A phenylalanine sits in a loop just ahead of a β-strand in the DUF6883 domain-containing protein from Methylobacterium, the target of this 82-residue minibinder. All structures and binding outcomes here are computational estimates, and none has been measured.

Target sequence: MPPFISWPAGFVIPLPKLTRYLLDPNGSGASKARFFLGHGFTQDEPHVLAHELFQHTTLANFTGVRIVPHGFNMGFHGPIDTPNGAQPCVRSYWHVSSGSAAGEASFVTAYPG

Starting binder: MAEGFIRKEEIIEFLRSALEKYRDRPFLRRSIRRMLKNPLILFLAAGQMGRMSPEERREFEELFRDLEEFVRRVERRRRRRR

The two are predicted to dock like this:
């Protein structure tokens, strides 16, 4: 199983979502990776981006829920802190499977907006 | 469950209505009050129903059936305004 970074409120990020997606300039999310790398996040320290993505999951940032065939995608919109000091607005989405015994909200994606 | 997007304000509208409907149901009333303070709890609880007692699960299933009906009403309202 891939490793996860967990947050006390029941949010998790699969490590490949950071190292092979949002922080990988040659992966399937290259434009998103250019955004995060351009703000000073690094592939070598994925926990720094993970922390900011977890901090993004506040009630103030919560926009609503998209109902999908196997659960819910919770949406958030608001600024994140970055290593270069800027606070760009980001959208993030987190999935809860209706069949999951763990009940965790798993990171789907994040991007500027 | 019905597919679609439900805004935070619509989720709060649903929870306020559910609080009144279930005012005489101590477990649901307490749970809905927590969800009004933090609506994320509703959706996190949906993922944890397999860990609940059979009695708790039946009460939450009742609430989630109400949510499904509410989503259909919201979608009908959006169509009428178009």
């Amino acid at each position: 199983m891939p490793p996860f970074i967990s947050w006390p409120a029941g949010f998790v990020i699969p490590l490949p979502k950071l190292t092979r997606y949002l922080l990988d300039p040659n992966g399937s999310g290259a434009s998103k990776a250019r955004f995060f790398l351009g703000h000073g996040f690094t592939q070598d320290e994925p926990h720094v981006l993970a922390h900011e993505l977890f901090q993004h999951t506040t009630l103030a940032n919560f926009t609503g829920v998209r109902i999908v065939p196997h659960g819910f995608n919770m949406g958030f919109h608001g600024p994140i802190d970055t290593p270069n000091g800027a606070q760009p607005c980001v959208r993030s989405y987190w999935h809860v499977s209706s069949g999951s015994a763990a009940g965790e909200a798993s990171f789907v994606t994040a991007y500027p907006g | 469950m019905a597919e679609g997007f439900i805004r935070k304000e619509e989720i709060i509208e649903f929870l306020r209505s559910a609080l009144e409907k279930y005012r005489d149901r101590p477990f649901l009333r307490r749970s809905i009050r927590r969800m009004l303070k933090n609506p994320l709890i509703l959706f996190l609880a949906a993922g944890q129903m397999g860990r609940m007692s059979p009695e708790e699960r039946r009460e939450f299933e009742e609430l989630f059936r109400d949510l499904e009906e509410f989503v259909r009403r919201v979608e009908r309202r959006r169509r009428r305004r178009r």

That phenylalanine is target F62. The binder's short strand pairs with target strand T63–I67, while its third helix lies against target L59, F62, F72 and F76. Each candidate is compared with the reference, the best design so far. Changes always name binder residues.

## Candidate 1

The first changes are F5Y/F43V/G47T/Q48W. Strand residue F5 lies along target G64–R66. In the third helix, F43 contacts target V65 and F72, G47 grazes the loop around target G103, and Q48 rests on G103 itself.

The candidate is predicted to bind much worse. Y5 and V43 keep the old partners, V43 adds target M74, and T47 meets target V96 and G103, but W48 finds no stable contact. Valine may fill the hydrophobic surface less well than phenylalanine, though no single change can be blamed.

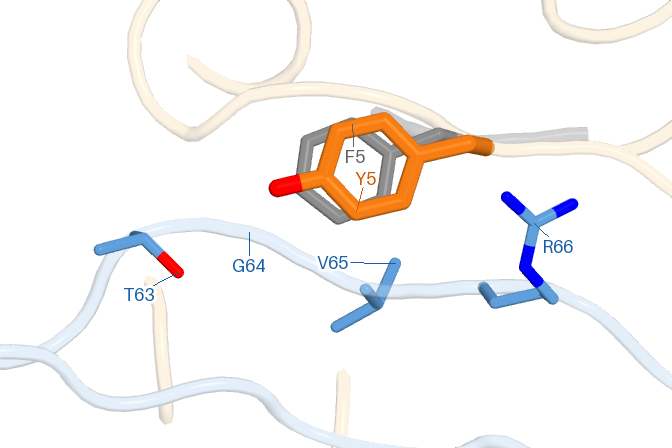
F5Y beside target T63–R66, with the old side chain gray, the new one orange and target residues blue. Throughout, dashed lines are the polar contacts of just the one model drawn; the text follows the consensus of the predictions, so the two can differ.

## Candidate 2

F5I/R7E/A46G/R51Y alters F5 again, along with R7, which brushes target T63 and G64. A46 contacts target F72, and R51 hydrogen-bonds to the backbone of target A101.

Predicted binding is weaker. I5 retains only target R66, E7 stays peripheral, G46 loses target F72, and Y51 has no lasting partner. These losses plausibly add up, and glycine may also loosen the helix.

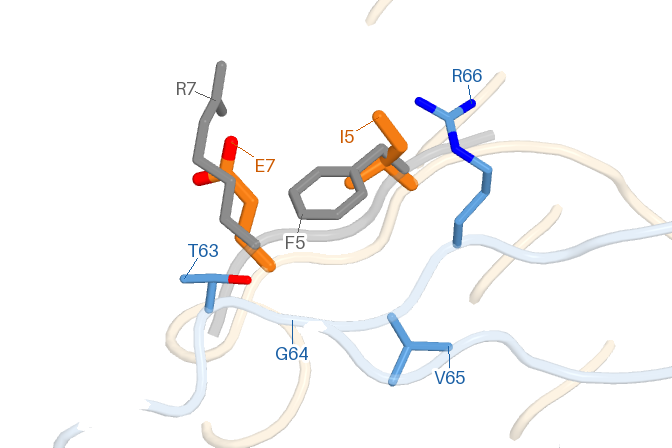
F5I and R7E with target T63–R66.

## Candidate 3

In E3M/V71I, the old loop residue E3 touches target P69, and V71 of the fourth helix touches target I67.

The pair is computed to be unfavorable. M3 only skims target R66, while I71 keeps its partner. Binder A46 and R51 also lose packing against target F72 and A101, an indirect effect that the local contacts do not explain.

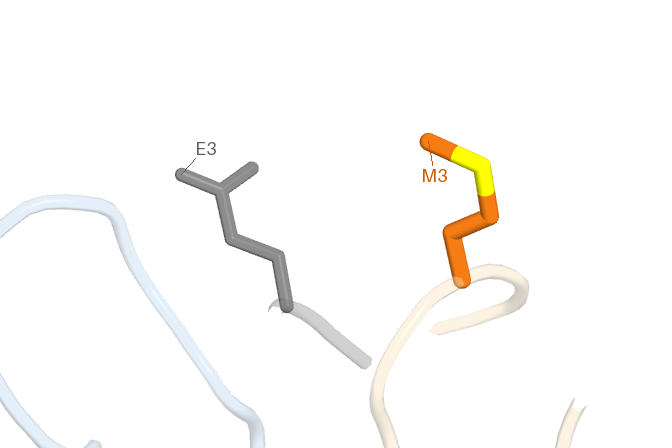
E3M with the old binder laid onto the new pose, where no target residue is close enough to be drawn.

## Candidate 4

G4A/I6V/K8F/F43V combines a change at F43 with three around the binder strand. G4 and I6 make backbone hydrogen bonds with target I67 and V65, respectively. K8, in the first helix, lies against target F62, bonds through its side chain to the backbone of target L59 and F62, and pairs its own backbone with target T63.

Predicted binding is far weaker, and no reliable bound arrangement emerges. Phenylalanine cannot supply lysine's side-chain hydrogen bonds, which offers one possible cause.

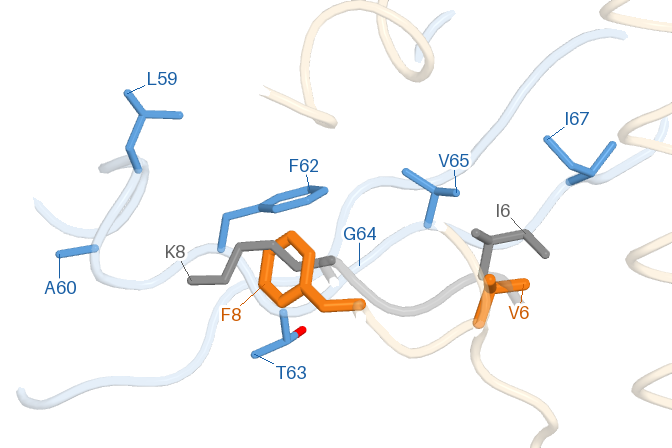
K8F and I6V with target L59, A60, F62–V65 and I67.

## Candidate 5

E3N/F5I/R7I/F43A revisits E3 by target P69, F5 and R7 along the target strand, and F43 over target V65 and F72.

This design is predicted to bind much worse. N3 and I7 make only glancing contacts, and I5 again holds just target R66. A43 touches target F72 and M74 but loses V65, suggesting that a methyl group is too small to span this patch.

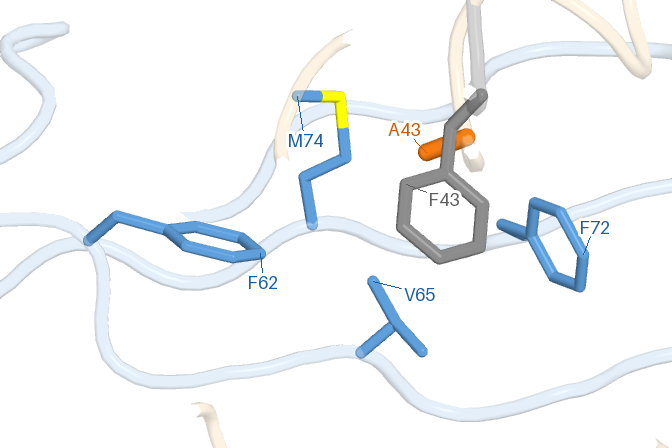
F43A with target F62, V65, F72 and M74.

## Candidate 6

E3N/K37R replaces E3, next to target P69, and K37, a second-helix residue at the fringe of target L59.

Predicted binding is essentially unchanged, and the starting design remains the reference. N3 gives up target P69 and R37 stays marginal, while binder G47 gains a backbone bond with target G103 and binder F64 meets target F72. E3N therefore seems an unlikely main cause of the previous result.

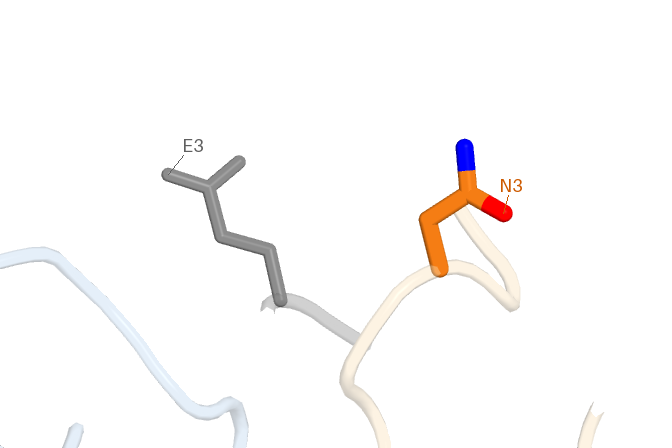
E3N with the old binder laid onto the new pose, with no target residue near enough to appear.

## Candidate 7

P39V/L40V changes the start of the third helix, where P39 rests against target L59 and L40 against target F62 and F76.

The changes are computed to be strongly unfavorable, leaving no dependable model of the complex. Proline often suits a helix's first turn, and leucine reaches farther than valine, so both helix shape and hydrophobic fit may suffer.

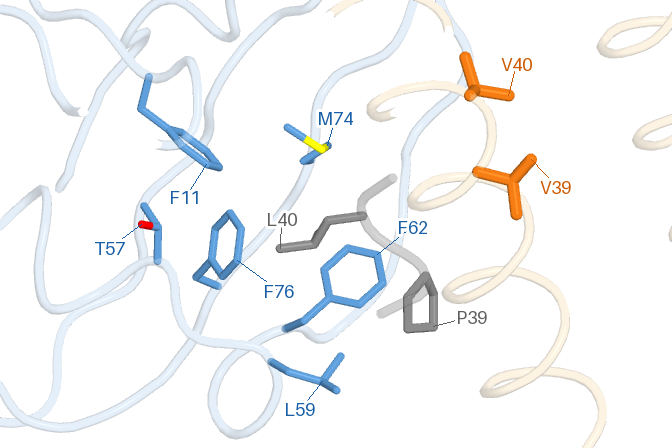
L40V and P39V laid onto the earlier design's pose, with target F11, T57, L59, F62, M74 and F76.

## Candidate 8

E3I/K8I replaces E3, near target P69, and K8, the hydrogen-bond donor to target L59 and F62.

The candidate is predicted to bind far worse. I3 merely brushes target R66. I8 preserves the packing against target F62 and the backbone bond with target T63, but loses both side-chain bonds. Since position 3 tolerated a change in candidate 6, the missing lysine amine is the likelier cause.

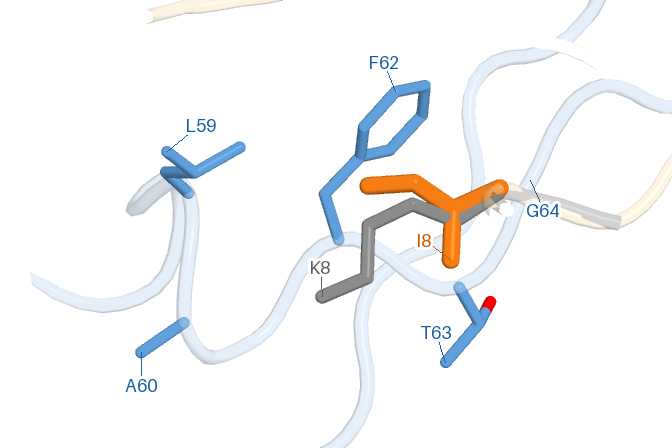
K8I with target L59, A60 and F62–G64.

## Candidate 9

N38H/L40E/L44F/A46I centers on the third helix. N38, just before it, grazes target L59, and L40 contacts target F62 and F76. L44 sits loosely near target G10, M74 and A105, while A46 touches target F72.

Predicted binding is much weaker. H38 remains marginal, I46 keeps target F72, and F44 settles against target G10, F11, M74 and A105. E40, however, loses both aromatic partners. A carboxylate on this nonpolar surface probably costs more than the new packing returns.

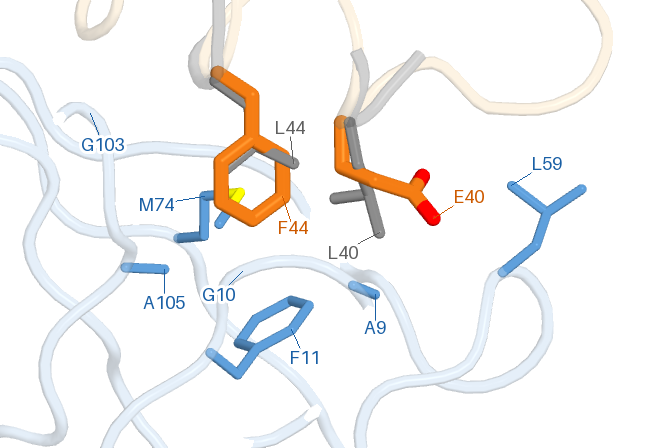
L44F and L40E with target A9–F11, L59, M74, G103 and A105.

## Candidate 10

In G4I/R7T, the old G4 bonds to target I67 through its backbone, and R7 lightly touches target T63 and G64.

This design is predicted to bind better and becomes the reference. I4 keeps the backbone bond and adds side-chain packing against target I67, while T7 stays peripheral. Binder G47 gains a backbone bond with target G103, though R51 loses packing against target A101. The added hydrophobic contact may help, as may the preference of both β-branched residues for extended backbones.

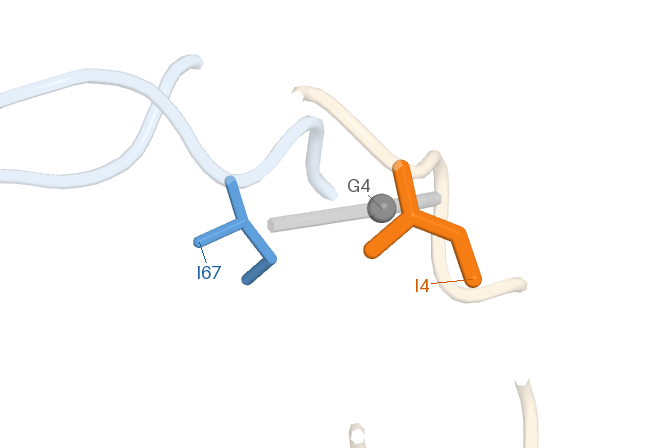
G4I beside target I67.

## Candidate 11

E3W/T7L/G47A/Q48H starts from this reference. E3 contacts target V68 and P69 and bonds through its backbone to target R66. T7 skims the target strand, while G47 and Q48 both engage target G103.

The set is computed to be strongly unfavorable, and the binder shifts. W3 adds packing against target R66 and H48 bonds to target G103, but A47 trades its backbone bond for contact with target F72. Binder I4, I11 and F43 lose packing against target I67, V65 and M74, respectively. The new contacts apparently cannot compensate.

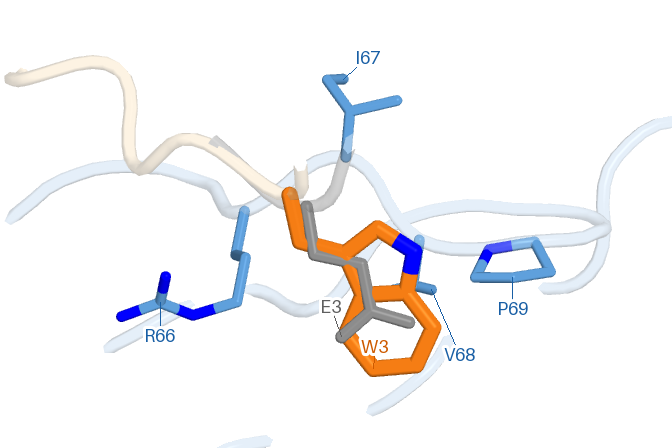
E3W with target R66–P69.

## Candidate 12

I4F/F5D/I6L/L44F alters three consecutive residues and one in the third helix. I4 engages target I67, F5 lies along target T63–R66, and I6 pairs with target V65 and touches I67. L44 remains loosely seated near target F11 and M74.

Predicted binding is stronger, and all four changes pass into the reference. F4 now lies against target T63–V65, G75 and Y93. D5 pairs with the backbone of target V65 and hydrogen-bonds to that of I67, while L6 keeps its bond to V65. F44 contacts target I5, G10, F11, M74 and A105. Binder E3 gains a salt bridge with target R91 and a hydrogen bond to target Y93, and binder A46 bonds to target G99. The rearranged N-terminal segment and fuller packing at 44 may both contribute.

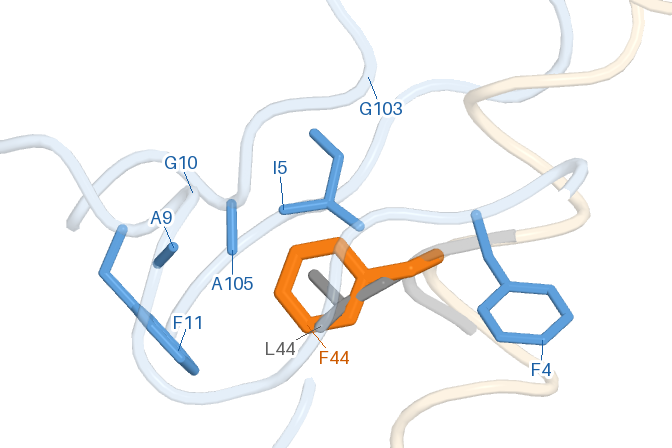
L44F with target F4, I5, A9–F11, G103 and A105.

## Candidate 13

F4I/K8F replaces binder F4, which spans target T63–V65, G75 and Y93, and K8, still bonded to target L59 and F62.

The candidate is predicted to bind worse. I4 reaches only target G64 and V65, F8 lacks the side-chain bonds, and binder E3 loses target R91 and Y93. The ring at position 4 may help to position E3, but the two changes cannot be separated.

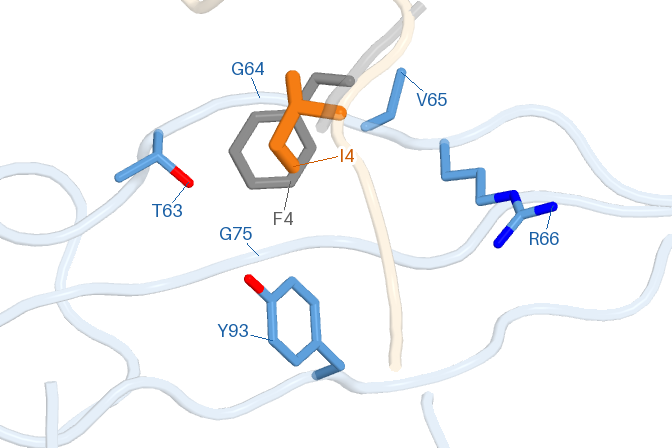
F4I with target T63–R66, G75 and Y93.

## Candidate 14

K8L/R34Y changes K8, with its bonds to target L59 and F62, and second-helix R34, which grazes target F4.

Predicted binding is far weaker. Y34 gains contact with target F4 and L8 still rests on target F62, but the lysine's side-chain bonds disappear, as does the bond from binder A46 to target G99. Hydrophobic packing again seems a poor substitute for the amine.

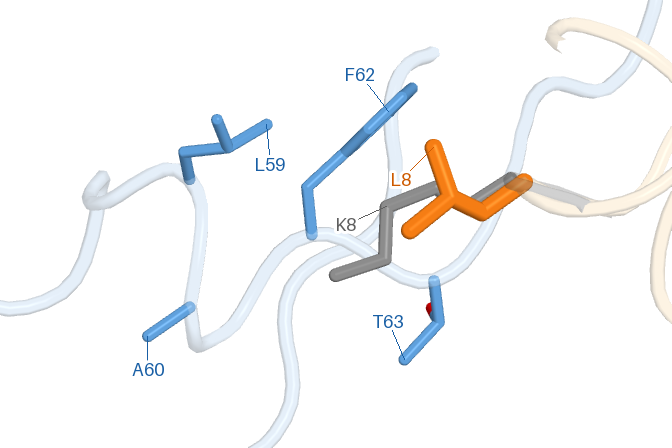
K8L with target L59, A60, F62 and T63.

## Candidate 15

F43L/F44R/A45I/L67I replaces four nonpolar residues. F43 covers target V65, F72 and M74, and F44 sits among target I5, G10, F11, M74 and A105. A45 touches target F4, and binder L67 touches target F72.

These changes are computed to be highly unfavorable. L43 exchanges target V65 for V96, R44 only skims target P8–G10, and neither isoleucine holds a contact. Charge probably suits the hydrophobic site around position 44 poorly, although packing is lost at all four positions.

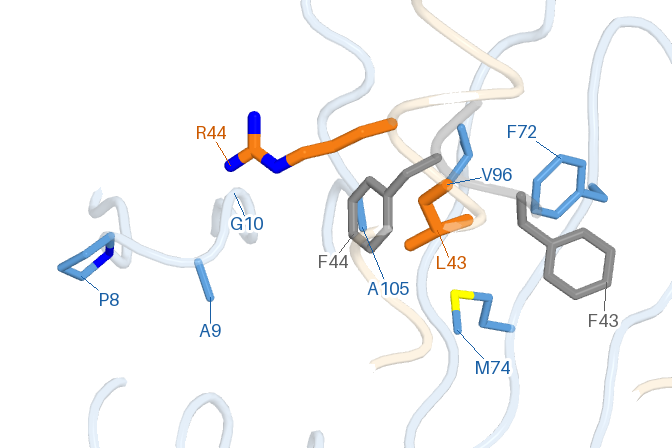
F44R and F43L with target P8–G10, F72, M74, V96 and A105.

## Candidate 16

In L6F/K8R/R51H/F64A, the old L6 pairs with target V65, K8 bonds to target L59 and F62, and R51 bonds to target A101. Binder F64 brushes target F72.

The design is predicted to bind much worse and has no credible bound position. Arginine preserves the charge at position 8 but may not fit lysine's bonding geometry. The other changes could equally be responsible.

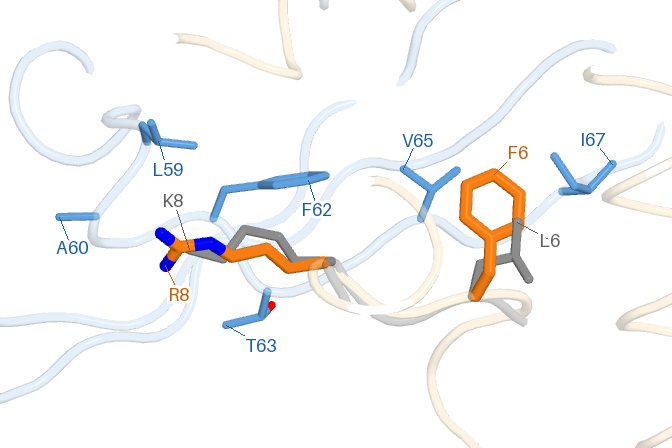
K8R and L6F with target L59, A60, F62, T63, V65 and I67.

## What the target wants

Candidate 12 is the best design overall. It carries G4F/F5D/I6L/R7T/L44F relative to the start and is predicted to bind far better, with a confidently modelled interface.

Final binder: MAEFDLTKEEIIEFLRSALEKYRDRPFLRRSIRRMLKNPLILFFAAGQMGRMSPEERREFEELFRDLEEFVRRVERRRRRRR

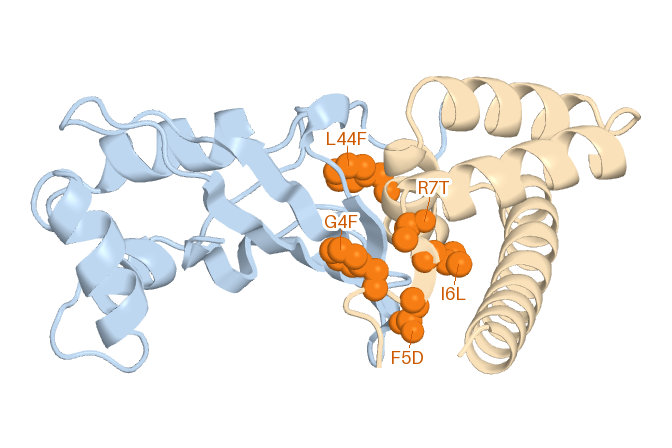
The final complex, with the target pale blue, the binder pale orange and side chains that differ from the start as orange spheres.

The predictions favor a binder strand paired with target V65 through positions 5 and 6. In the best arrangement, an aromatic residue at 4 reaches target Y93, aspartate at 5 bonds to the backbone of target I67, and glutamate at 3 meets target R91. Lysine is favored at 8, where it bonds to the backbone of target L59 and F62.

On the third helix, the predictions favor leucine at 40 against target F62 and F76, phenylalanine at 43 over target V65, F72 and M74, and phenylalanine at 44 beside target F11. Arginine at 51 supplies a bond to target A101. They disfavor replacing K8, shrinking 40 or 43, and placing charge at 40 or 44. Because every candidate combines changes, these preferences remain inferences from the pattern of results.